Q: An exposed tyrosine lies on a strand of this Escherichia coli autotransporter, offering its ring to a nanobody.

The target is: MATALYSPIALASTVEYGETVDGVVLEKDIQLVYGTANNTKINPGGEQHIKEFGVSSNTEIKGGYQYIEMNGTAEYSVLNDGYQIVQMGGAANQTTLNNGVLQVYGAANDPTIKGGRLIVEKDGITVLAAIEKGGLLEVKEGD

The starting nanobody is: EVQLVESGGGLVQAGGSLRLSCVASGIIDDDGPLAWYRQPPGNERDWVATILDDSTEYADSVKGRFTVSRDNAKNTLYLQMNSLEPEDTATYYCWDPQNEIWGQGTLVTVSS

Predicted complex (target, then binder):
């Protein structure tokens, strides 16, 4: 089966182009999103990789990682712990950061930073960031 | 192309310590995430620890016993493992999620 062919040391599932999944919980899993993933929960040890043209919506990150690759998009993510990483060419729209780290090489649009750390890397962009008293903004060289 | 090579595994008695190294060849993002995973014999891969910039996160089963660190000048990720237990027996892998590259693994065997 496709999942068994990825690696004997990792189990990855794939949301194919045109496919939609809803309500997946990632605990020790890697989810590769070429299609659409709605209402995903990422717990410590879980990884969601939003690939080119992939979309996630309403993802709750409670640990682990959400990676947004070139031309991938995450909408309305809530980061309560762990990491959201927006790679060059990717976009995270309307992320709420309560705790953890939002690391931006691409674009973070309209984030609300209530706690944790927003790190804007070289060439990363954040637009209309709302930074509340508990949040920390860090800007790396080349912004 | 990036390649990851783990080393430092071996046989150790319960209560002992080991330090694992993962050396990256090629260009690696000094600020980006790197992680350790492990695969116990006959079981699925388990996440162990992650470092991103200077932020670290650990699986509950290893908190307080394992420490992940990196030396960017040497392109090396480390895992210091203390108070080892037989259930820590596994092949340990480093993972670079940005390049999607796994290392080949290094075996740690913890005997009672």
């Amino acid at each position: 089966m496709a999942t068994a062919l990825y690696s004997p040391i990792a189990l990855a599932s794939t949301v194919e182009y045109g496919e939609t999944v809803d309500g997946v919980v990632l605990e020790k899993d890697i989810q590769l999103v070429y299609g659409t993933a709605n209402n995903t929960k990422i717990n410590p040890g879980g990884e969601q990789h939003i690939k080119e043209f992939g979309v996630s919506s309403n993802t709750e990150i409670k640990g682990g990682y959400q990676y947004i690759e070139m031309n991938g998009t995450a909408e309305y993510s809530v980061l309560n712990d762990g990491y959201q990483i927006v790679q060059m060419g990717g976009a995270a729209n309307q992320t709420t950061l309560n705790n953890g780290v939002l690391q931006v090489y691409g674009a973070a649009n309209d984030p609300t930073i209530k706690g944790g750390r927003l790190i804007v890397e070289k060439d990363g962009i954040t637009v209309l960031a709302a930074i509340e008293k508990g949040g920390l903004l860090e800007v790396k060289e080349g912004d | 192309e990036v390649q990851l090579v783990e080393s430092g595994g071996g046989l150790v008695q319960a209560g002992g310590s080991l330090r694992l190294s993962c050396v990256a060849s090629g260009i690696i993002d000094d600020d980006g995430p790197l992680a350790w995973y492990r695969q116990p014999p006959g079981n699925e891969r388990d996440w162990v620890a992650t470092i991103l910039d200077d932020s670290t996160e650990y699986a509950d089963s290893v908190k307080g016993r394992f420490t992940v660190s990196r030396d960017n000048a040497k392109n090396t990720l480390y895992l210091q493992m203390n108070s080892l237990e037989p259930e820590d027996t596994a092949t340990y892998y480093c993972w670079d999620p940005q390049n999607e590259i796994w290392g080949q693994g290094t075996l740690v065997t913890v005997s009672s």

How do they meet?

A: That tyrosine, the target's Tyr83, lies against the binder's CDR2 loop, while CDR1, CDR3 and the framework reach the surrounding surface. All structures and outcomes here are computed, not measured. Numbering runs sequentially along each chain, not by an antibody scheme.

Q: The first candidate binder has threonine in place of both Asp31 in CDR1 and Asp54 in CDR2. What happens?

A: Asp31 makes a backbone hydrogen bond with the target's Gln103 and lies against the like-charged Glu121, while Asp54 forms a salt bridge with its Arg117. The candidate ranks far below the start, and no reliable pose emerges. Losing the bridge may contribute, but the mutations cannot be separated.

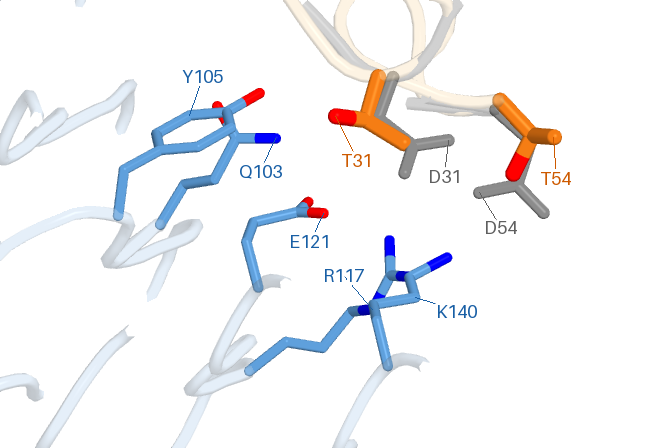
Threonines in place of Asp31 and Asp54, overlaid on the earlier pose, with old side chains gray, new ones orange, and target residues including Gln103, Arg117 and Glu121 blue. These views use one predicted model apiece and draw its polar contacts as dashes; the text follows the consensus of the predictions, so the two can differ.

Q: What about valine in place of Asp29 in CDR1 and asparagine in place of Trp95 in CDR3?

A: Asp29 hydrogen-bonds to the target's Tyr105, and Trp95 to its Glu47. This pair is predicted to bind far worse, with no settled placement. Valine's side chain cannot hydrogen-bond, which may be part of the cost.

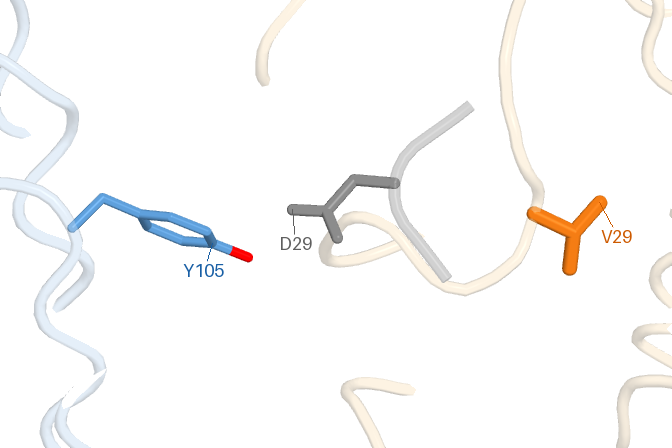
Valine in place of Asp29, overlaid on the earlier pose beside target Tyr105.

Q: And glutamine in place of Glu57 in CDR2, with isoleucine in place of Gln98 in CDR3?

A: Glu57 rests on the target's Tyr83 near the acidic Asp81, and Gln98 only grazes its Gln87 and Tyr105. The candidate ranks higher and becomes the running best. Gln57 keeps the Tyr83 contact, and Ile98 meets the target's Tyr67. Less charge repulsion and new hydrophobic contact could both help.

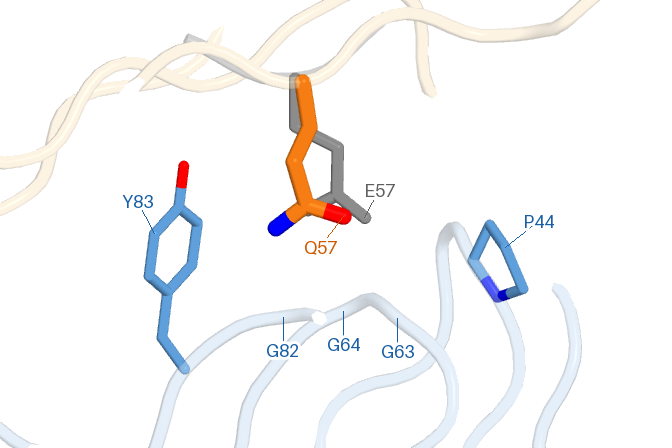
Glutamine in place of Glu57, near target Gly63, Gly64 and Tyr83.

Q: What does tyrosine in place of Asp53 do in CDR2?

A: Asp53 forms salt bridges with the target's Arg117 and Lys140, though near its Glu138. The mutation scores above the running best and is kept. Tyr53 lies across the target's Val101, Gln103 and Ile119 and hydrogen-bonds to Gln103 and Glu121. A ring with a polar tip apparently suits this partly hydrophobic patch better than a charge.

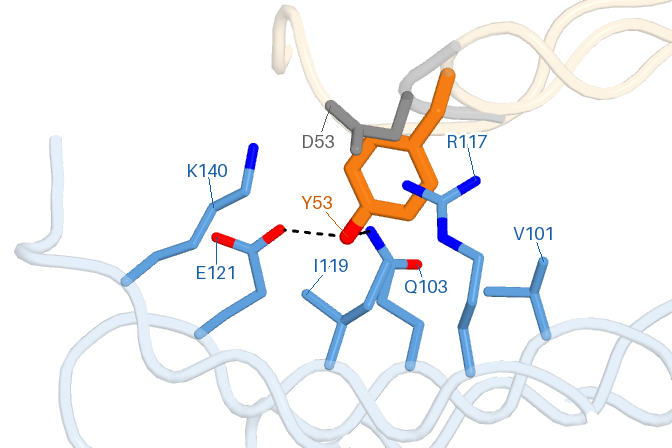
Tyrosine in place of Asp53, among target Val101, Gln103, Ile119 and Glu121.

Q: How about serine in place of Tyr53 and tryptophan in place of Gln57?

A: Tyr53 covers that patch, while Gln57 touches the target's Gly63 and Tyr83 and bonds to its Gly64 backbone. The result ranks far lower and has no dependable pose. Serine is probably too small to cover the patch, and tryptophan may crowd the glycines.

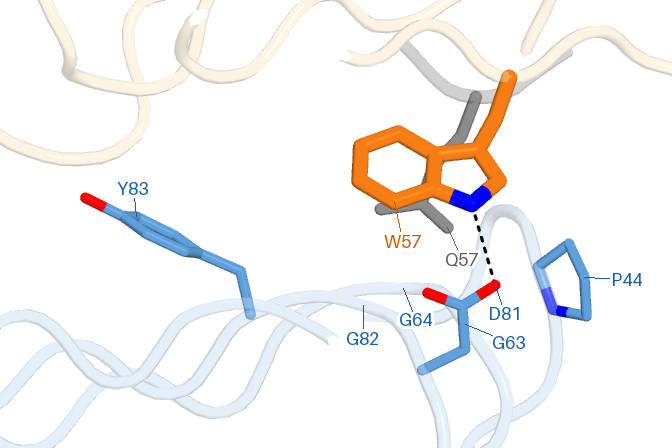
Tryptophan in place of Gln57, near target Gly63, Gly64 and Tyr83.

Q: What follows from alanine in place of Gly32 in CDR1 and isoleucine in place of Thr50 in CDR2?

A: Gly32 skims the target's Tyr105, and Thr50 leans on its Tyr83. The candidate ranks about level, so neither mutation is kept. Ala32 stays peripheral, and Ile50 adds contact with the target's Tyr65 without an evident net gain.

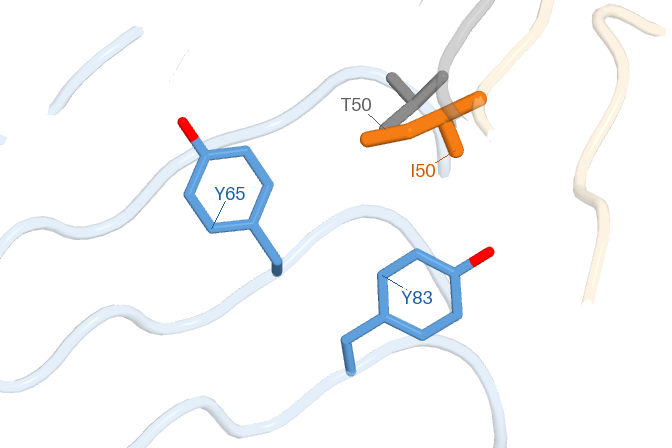
Isoleucine in place of Thr50, beside target Tyr65 and Tyr83.

Q: And alanine in place of Asp31, with tyrosine in place of Pro97 in CDR3?

A: Asp31 keeps its earlier contacts and now also pairs with the target's Lys140, while Pro97 sits on its Tyr65. Predicted binding is far worse, and the pose is uncertain. A bulky ring may not fit where proline does, though either mutation could be responsible.

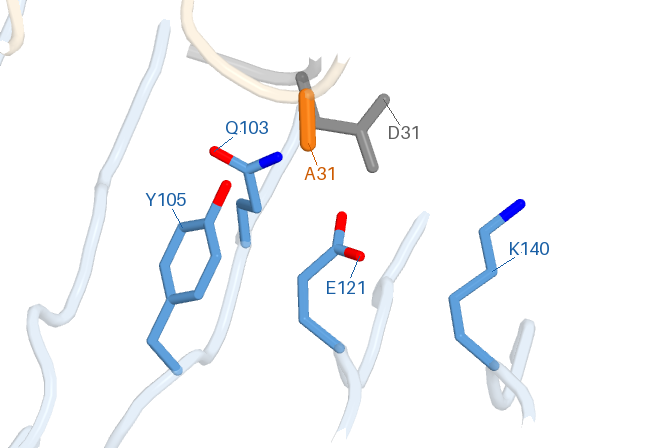
Alanine in place of Asp31, near target Gln103, Glu121 and Lys140.

Q: What about histidine in place of Asp29 and tyrosine in place of Asp31?

A: Asp29 bonds to the target's Tyr105, and Asp31 to its Gln103 and Lys140. This candidate scores below the running best. His29 finds no lasting partner, and Tyr31 keeps only the backbone bond. The binder's Tyr53 also slips off the target's Val101 and Gln103, and together these losses plausibly explain the drop.

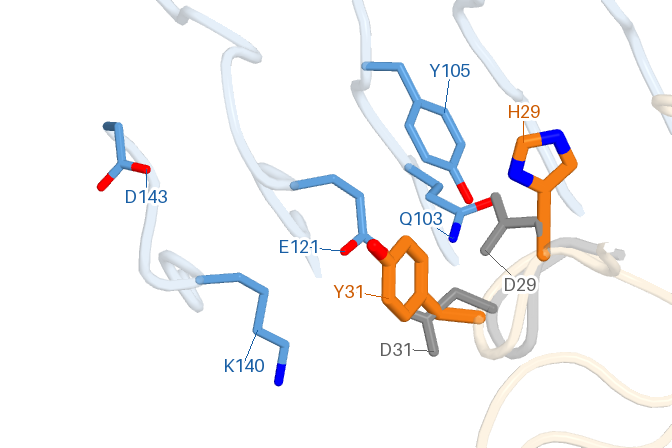
Histidine in place of Asp29 and tyrosine in place of Asp31, near target Gln103 and Tyr105.

Q: How does arginine in place of Gly32 fare with isoleucine in place of Leu52 in CDR2?

A: Gly32 hardly reaches the target's Tyr105, whereas Leu52 nestles among its Tyr83, Ile85 and Val101. The pair ranks far lower, without a trustworthy pose. Arginine's bulk or isoleucine's different branching might spoil the fit.

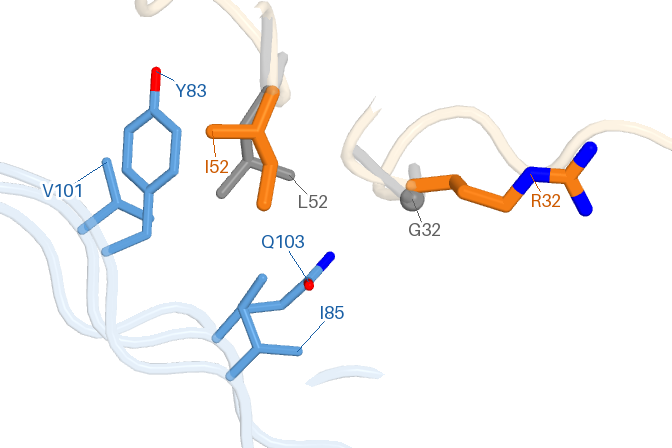
Arginine in place of Gly32 and isoleucine in place of Leu52, overlaid on the earlier pose near target Tyr83, Ile85 and Val101.

Q: And lysine in place of Asp31, with asparagine in place of Trp95?

A: Asp31 still sits by the target's Lys140 and Glu121, and Trp95 now only brushes its Glu47 and Tyr65. The candidate is predicted to bind better, and both mutations carry forward. In a shifted pose, Lys31 keeps the backbone bond and forms a salt bridge with Glu121, while Asn95 makes no steady contact. Turning repulsion into attraction is a likely reason, though it is not isolated. The binder's Tyr53 leaves Val101 and Gln103 here too, so that slip need not be decisive.

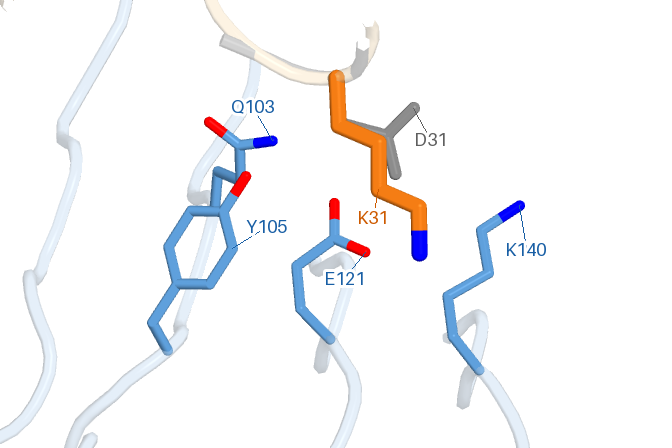
Lysine in place of Asp31, near target Gln103, Glu121 and Lys140.

Q: What of tyrosine in place of Leu52 and glutamine in place of Asp54?

A: Leu52 touches the target's Tyr83, Val101 and Gln103, while Asp54 now scarcely meets its Arg117. This scores far below the running best and cannot be placed confidently. Tyrosine may be too large for leucine's niche.

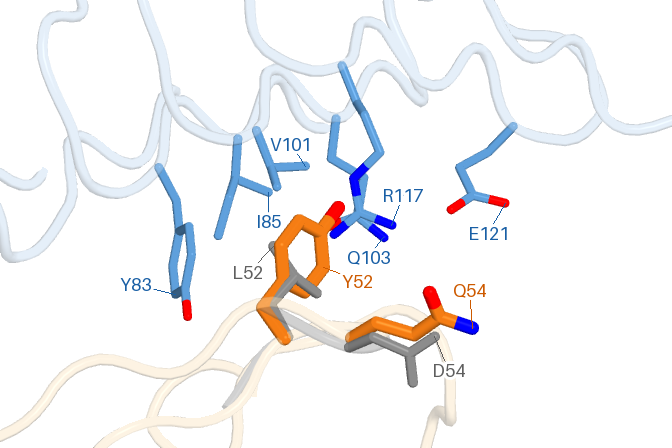
Tyrosine in place of Leu52 and glutamine in place of Asp54, overlaid on the earlier pose near target Tyr83 and Arg117.

Q: Further along CDR2, what about threonine in place of Ser55 and alanine in place of Thr56?

A: Ser55 lies against the target's Tyr83 with a backbone hydrogen bond, and Thr56 just grazes that residue. The candidate ranks lower. Thr55 keeps the bond and trades packing on Tyr83 for the target's Val101 and a hydrogen bond to Arg117, while Ala56 stays marginal. These contacts do not clearly explain the decline.

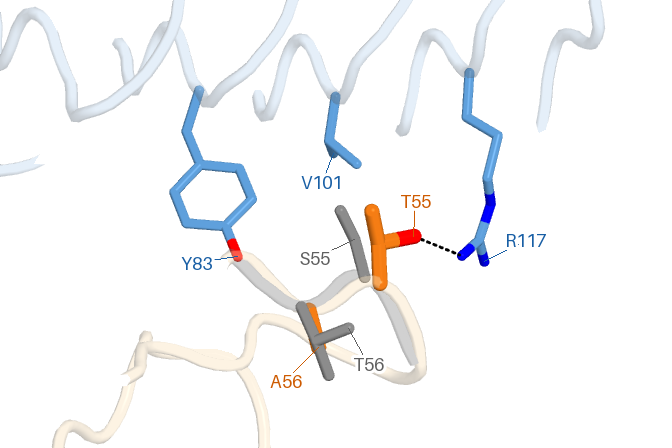
Threonine in place of Ser55 and alanine in place of Thr56, near target Tyr83, Val101 and Arg117.

Q: And leucine in place of Pro33 in CDR1, with isoleucine in place of Thr50?

A: Pro33 rests on the target's Ile85, and Thr50 now hardly touches its Tyr83. This ranks higher and becomes the running best. Leu33 meets the target's Tyr65 and Tyr83, Ile50 also meets Tyr65, and the binder's Tyr53 returns to Val101 and Gln103. Fuller hydrophobic cover of the rings probably helps. Since Ile50 brings no gain alongside Ala32, leucine or the pairing may matter more.

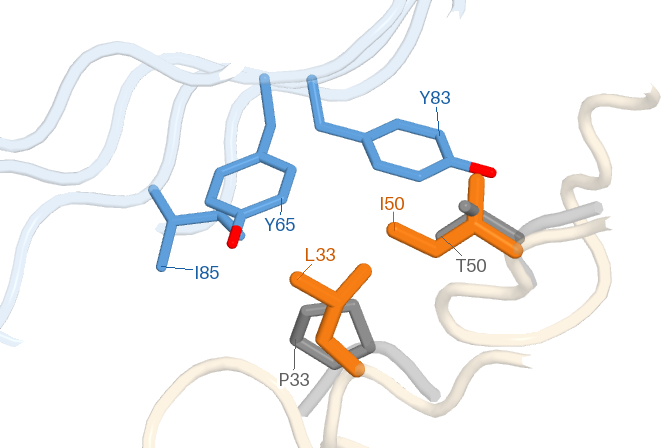
Leucine in place of Pro33 and isoleucine in place of Thr50, near target Tyr65, Tyr83 and Ile85.

Q: What happens with valine in place of Ile51 in CDR2 and alanine in place of Ile98?

A: Ile51 only skims the target's Tyr83, but Ile98 spans its Tyr65 and Tyr67. The pair is predicted to bind far worse, leaving the pose unresolved. Alanine is probably too short to span those rings.

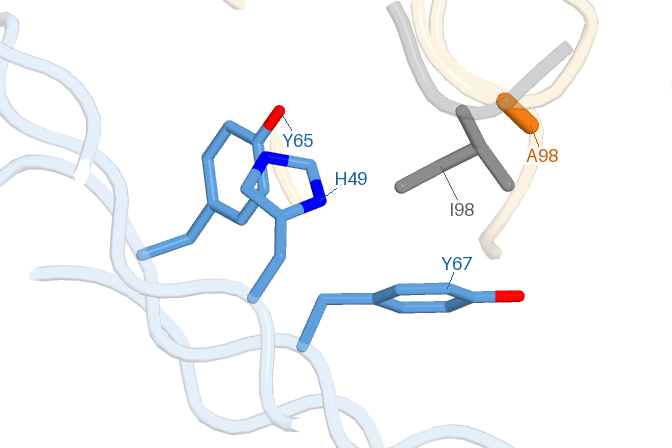
Alanine in place of Ile98, overlaid on the earlier pose near target Tyr65 and Tyr67.

Q: How about proline in place of Leu52 and aspartate in place of Ser55?

A: Both old residues touch the target's Tyr83, and Leu52 also reaches its Ile85, Val101 and Gln103. The candidate ranks far lower, with no convincing placement. Proline could distort the backbone, and aspartate could put a charge into a tight contact.

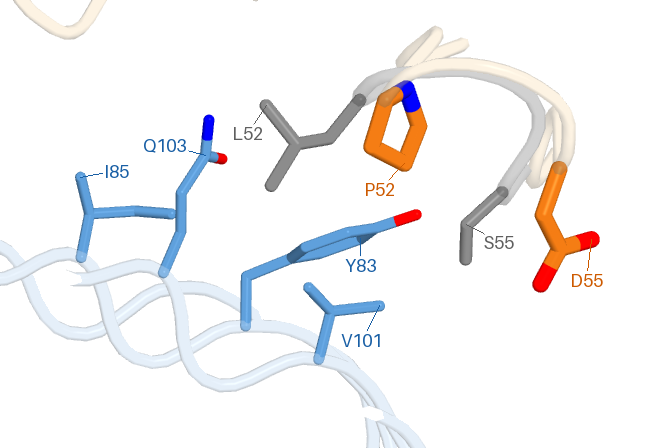
Proline in place of Leu52 and aspartate in place of Ser55, overlaid on the earlier pose near target Tyr83 and Val101.

Q: And leucine in place of Tyr53, with glycine in place of Pro97?

A: Tyr53 covers its patch and bonds to the target's Gln103 and Glu121, while Pro97 now only brushes the target's Tyr65. This scores far below the running best and lacks a reliable pose. Leucine has no hydroxyl and glycine may loosen CDR3, so either could contribute.

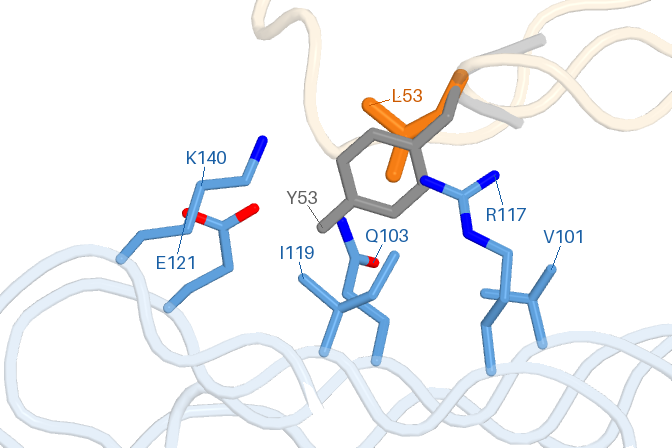
Leucine in place of Tyr53, overlaid on the earlier pose near target Gln103, Ile119 and Glu121.

Q: What does asparagine in place of Tyr53 do alone?

A: Tyr53 has those same bonds, with its ring on the target's Val101, Gln103 and Ile119. Predicted binding is far worse. Asn53 hardly reaches the target, the pose shifts, and the binder's Lys31 loses its salt bridge. This suggests that the tyrosine also steadies neighboring contacts.

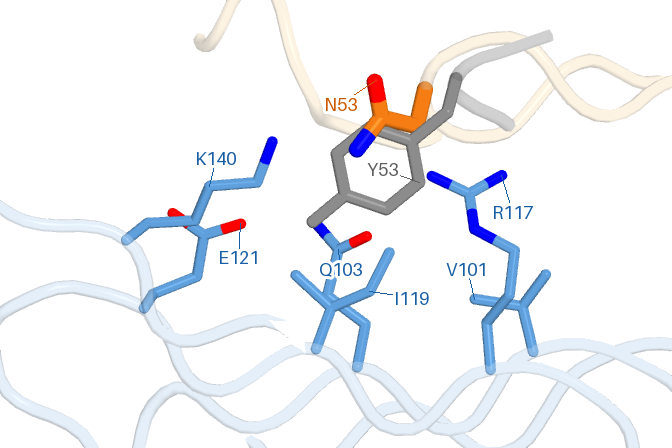
Asparagine in place of Tyr53, near target Gln103, Arg117 and Ile119.

Q: What about tyrosine in place of both Pro97 and Ile98?

A: Pro97 grazes the target's Tyr65, and Ile98 lies on its Tyr65 and Tyr67. The candidate ranks far lower, with its placement in doubt. The added rings may overcrowd this surface.

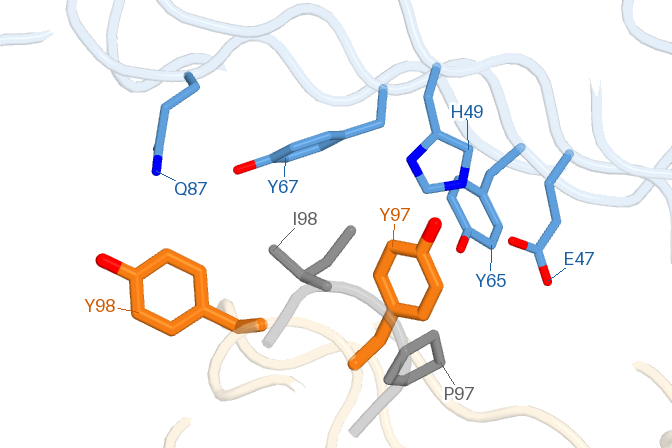
Tyrosines in place of Pro97 and Ile98, overlaid on the earlier pose near target His49, Tyr65 and Tyr67.

Q: Which design ranks highest overall?

A: The one carrying Lys31, Leu33, Ile50, Tyr53, Gln57, Asn95 and Ile98 ranks far above the start and has a confidently predicted interface.

Its sequence is: EVQLVESGGGLVQAGGSLRLSCVASGIIDDKGLLAWYRQPPGNERDWVAIILYDSTQYADSVKGRFTVSRDNAKNTLYLQMNSLEPEDTATYYCNDPINEIWGQGTLVTVSS

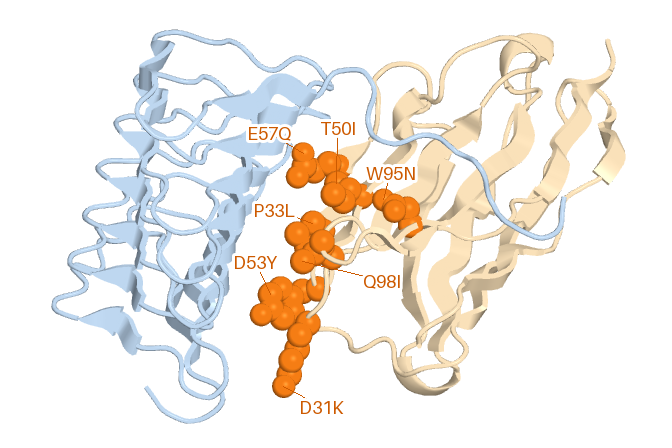
The whole final complex, target pale blue and binder pale orange, with side chains that differ from the start as orange spheres.

Q: What does this target want from a binder?

A: The predictions most clearly favor tyrosine at binder position 53, covering the target's Val101 and Ile119 while bonding to Gln103 and Glu121. On the evidence of paired mutations, they also favor aliphatic side chains at 33, 50, 52 and 98 against the target's Tyr65, Tyr67 and Tyr83. Around these they prefer lysine at 31 facing Glu121, aspartate at 54 facing Arg117, a small serine at 55 and neutral glutamine at 57. The unchanged framework adds contacts with the target's Tyr6, Lys28 and Glu47.

They disfavor candidates that shrink the binder's Tyr53 or Ile98, replace its Leu52 or Pro97, or leave acidic side chains facing the target's Asp81 and Glu121.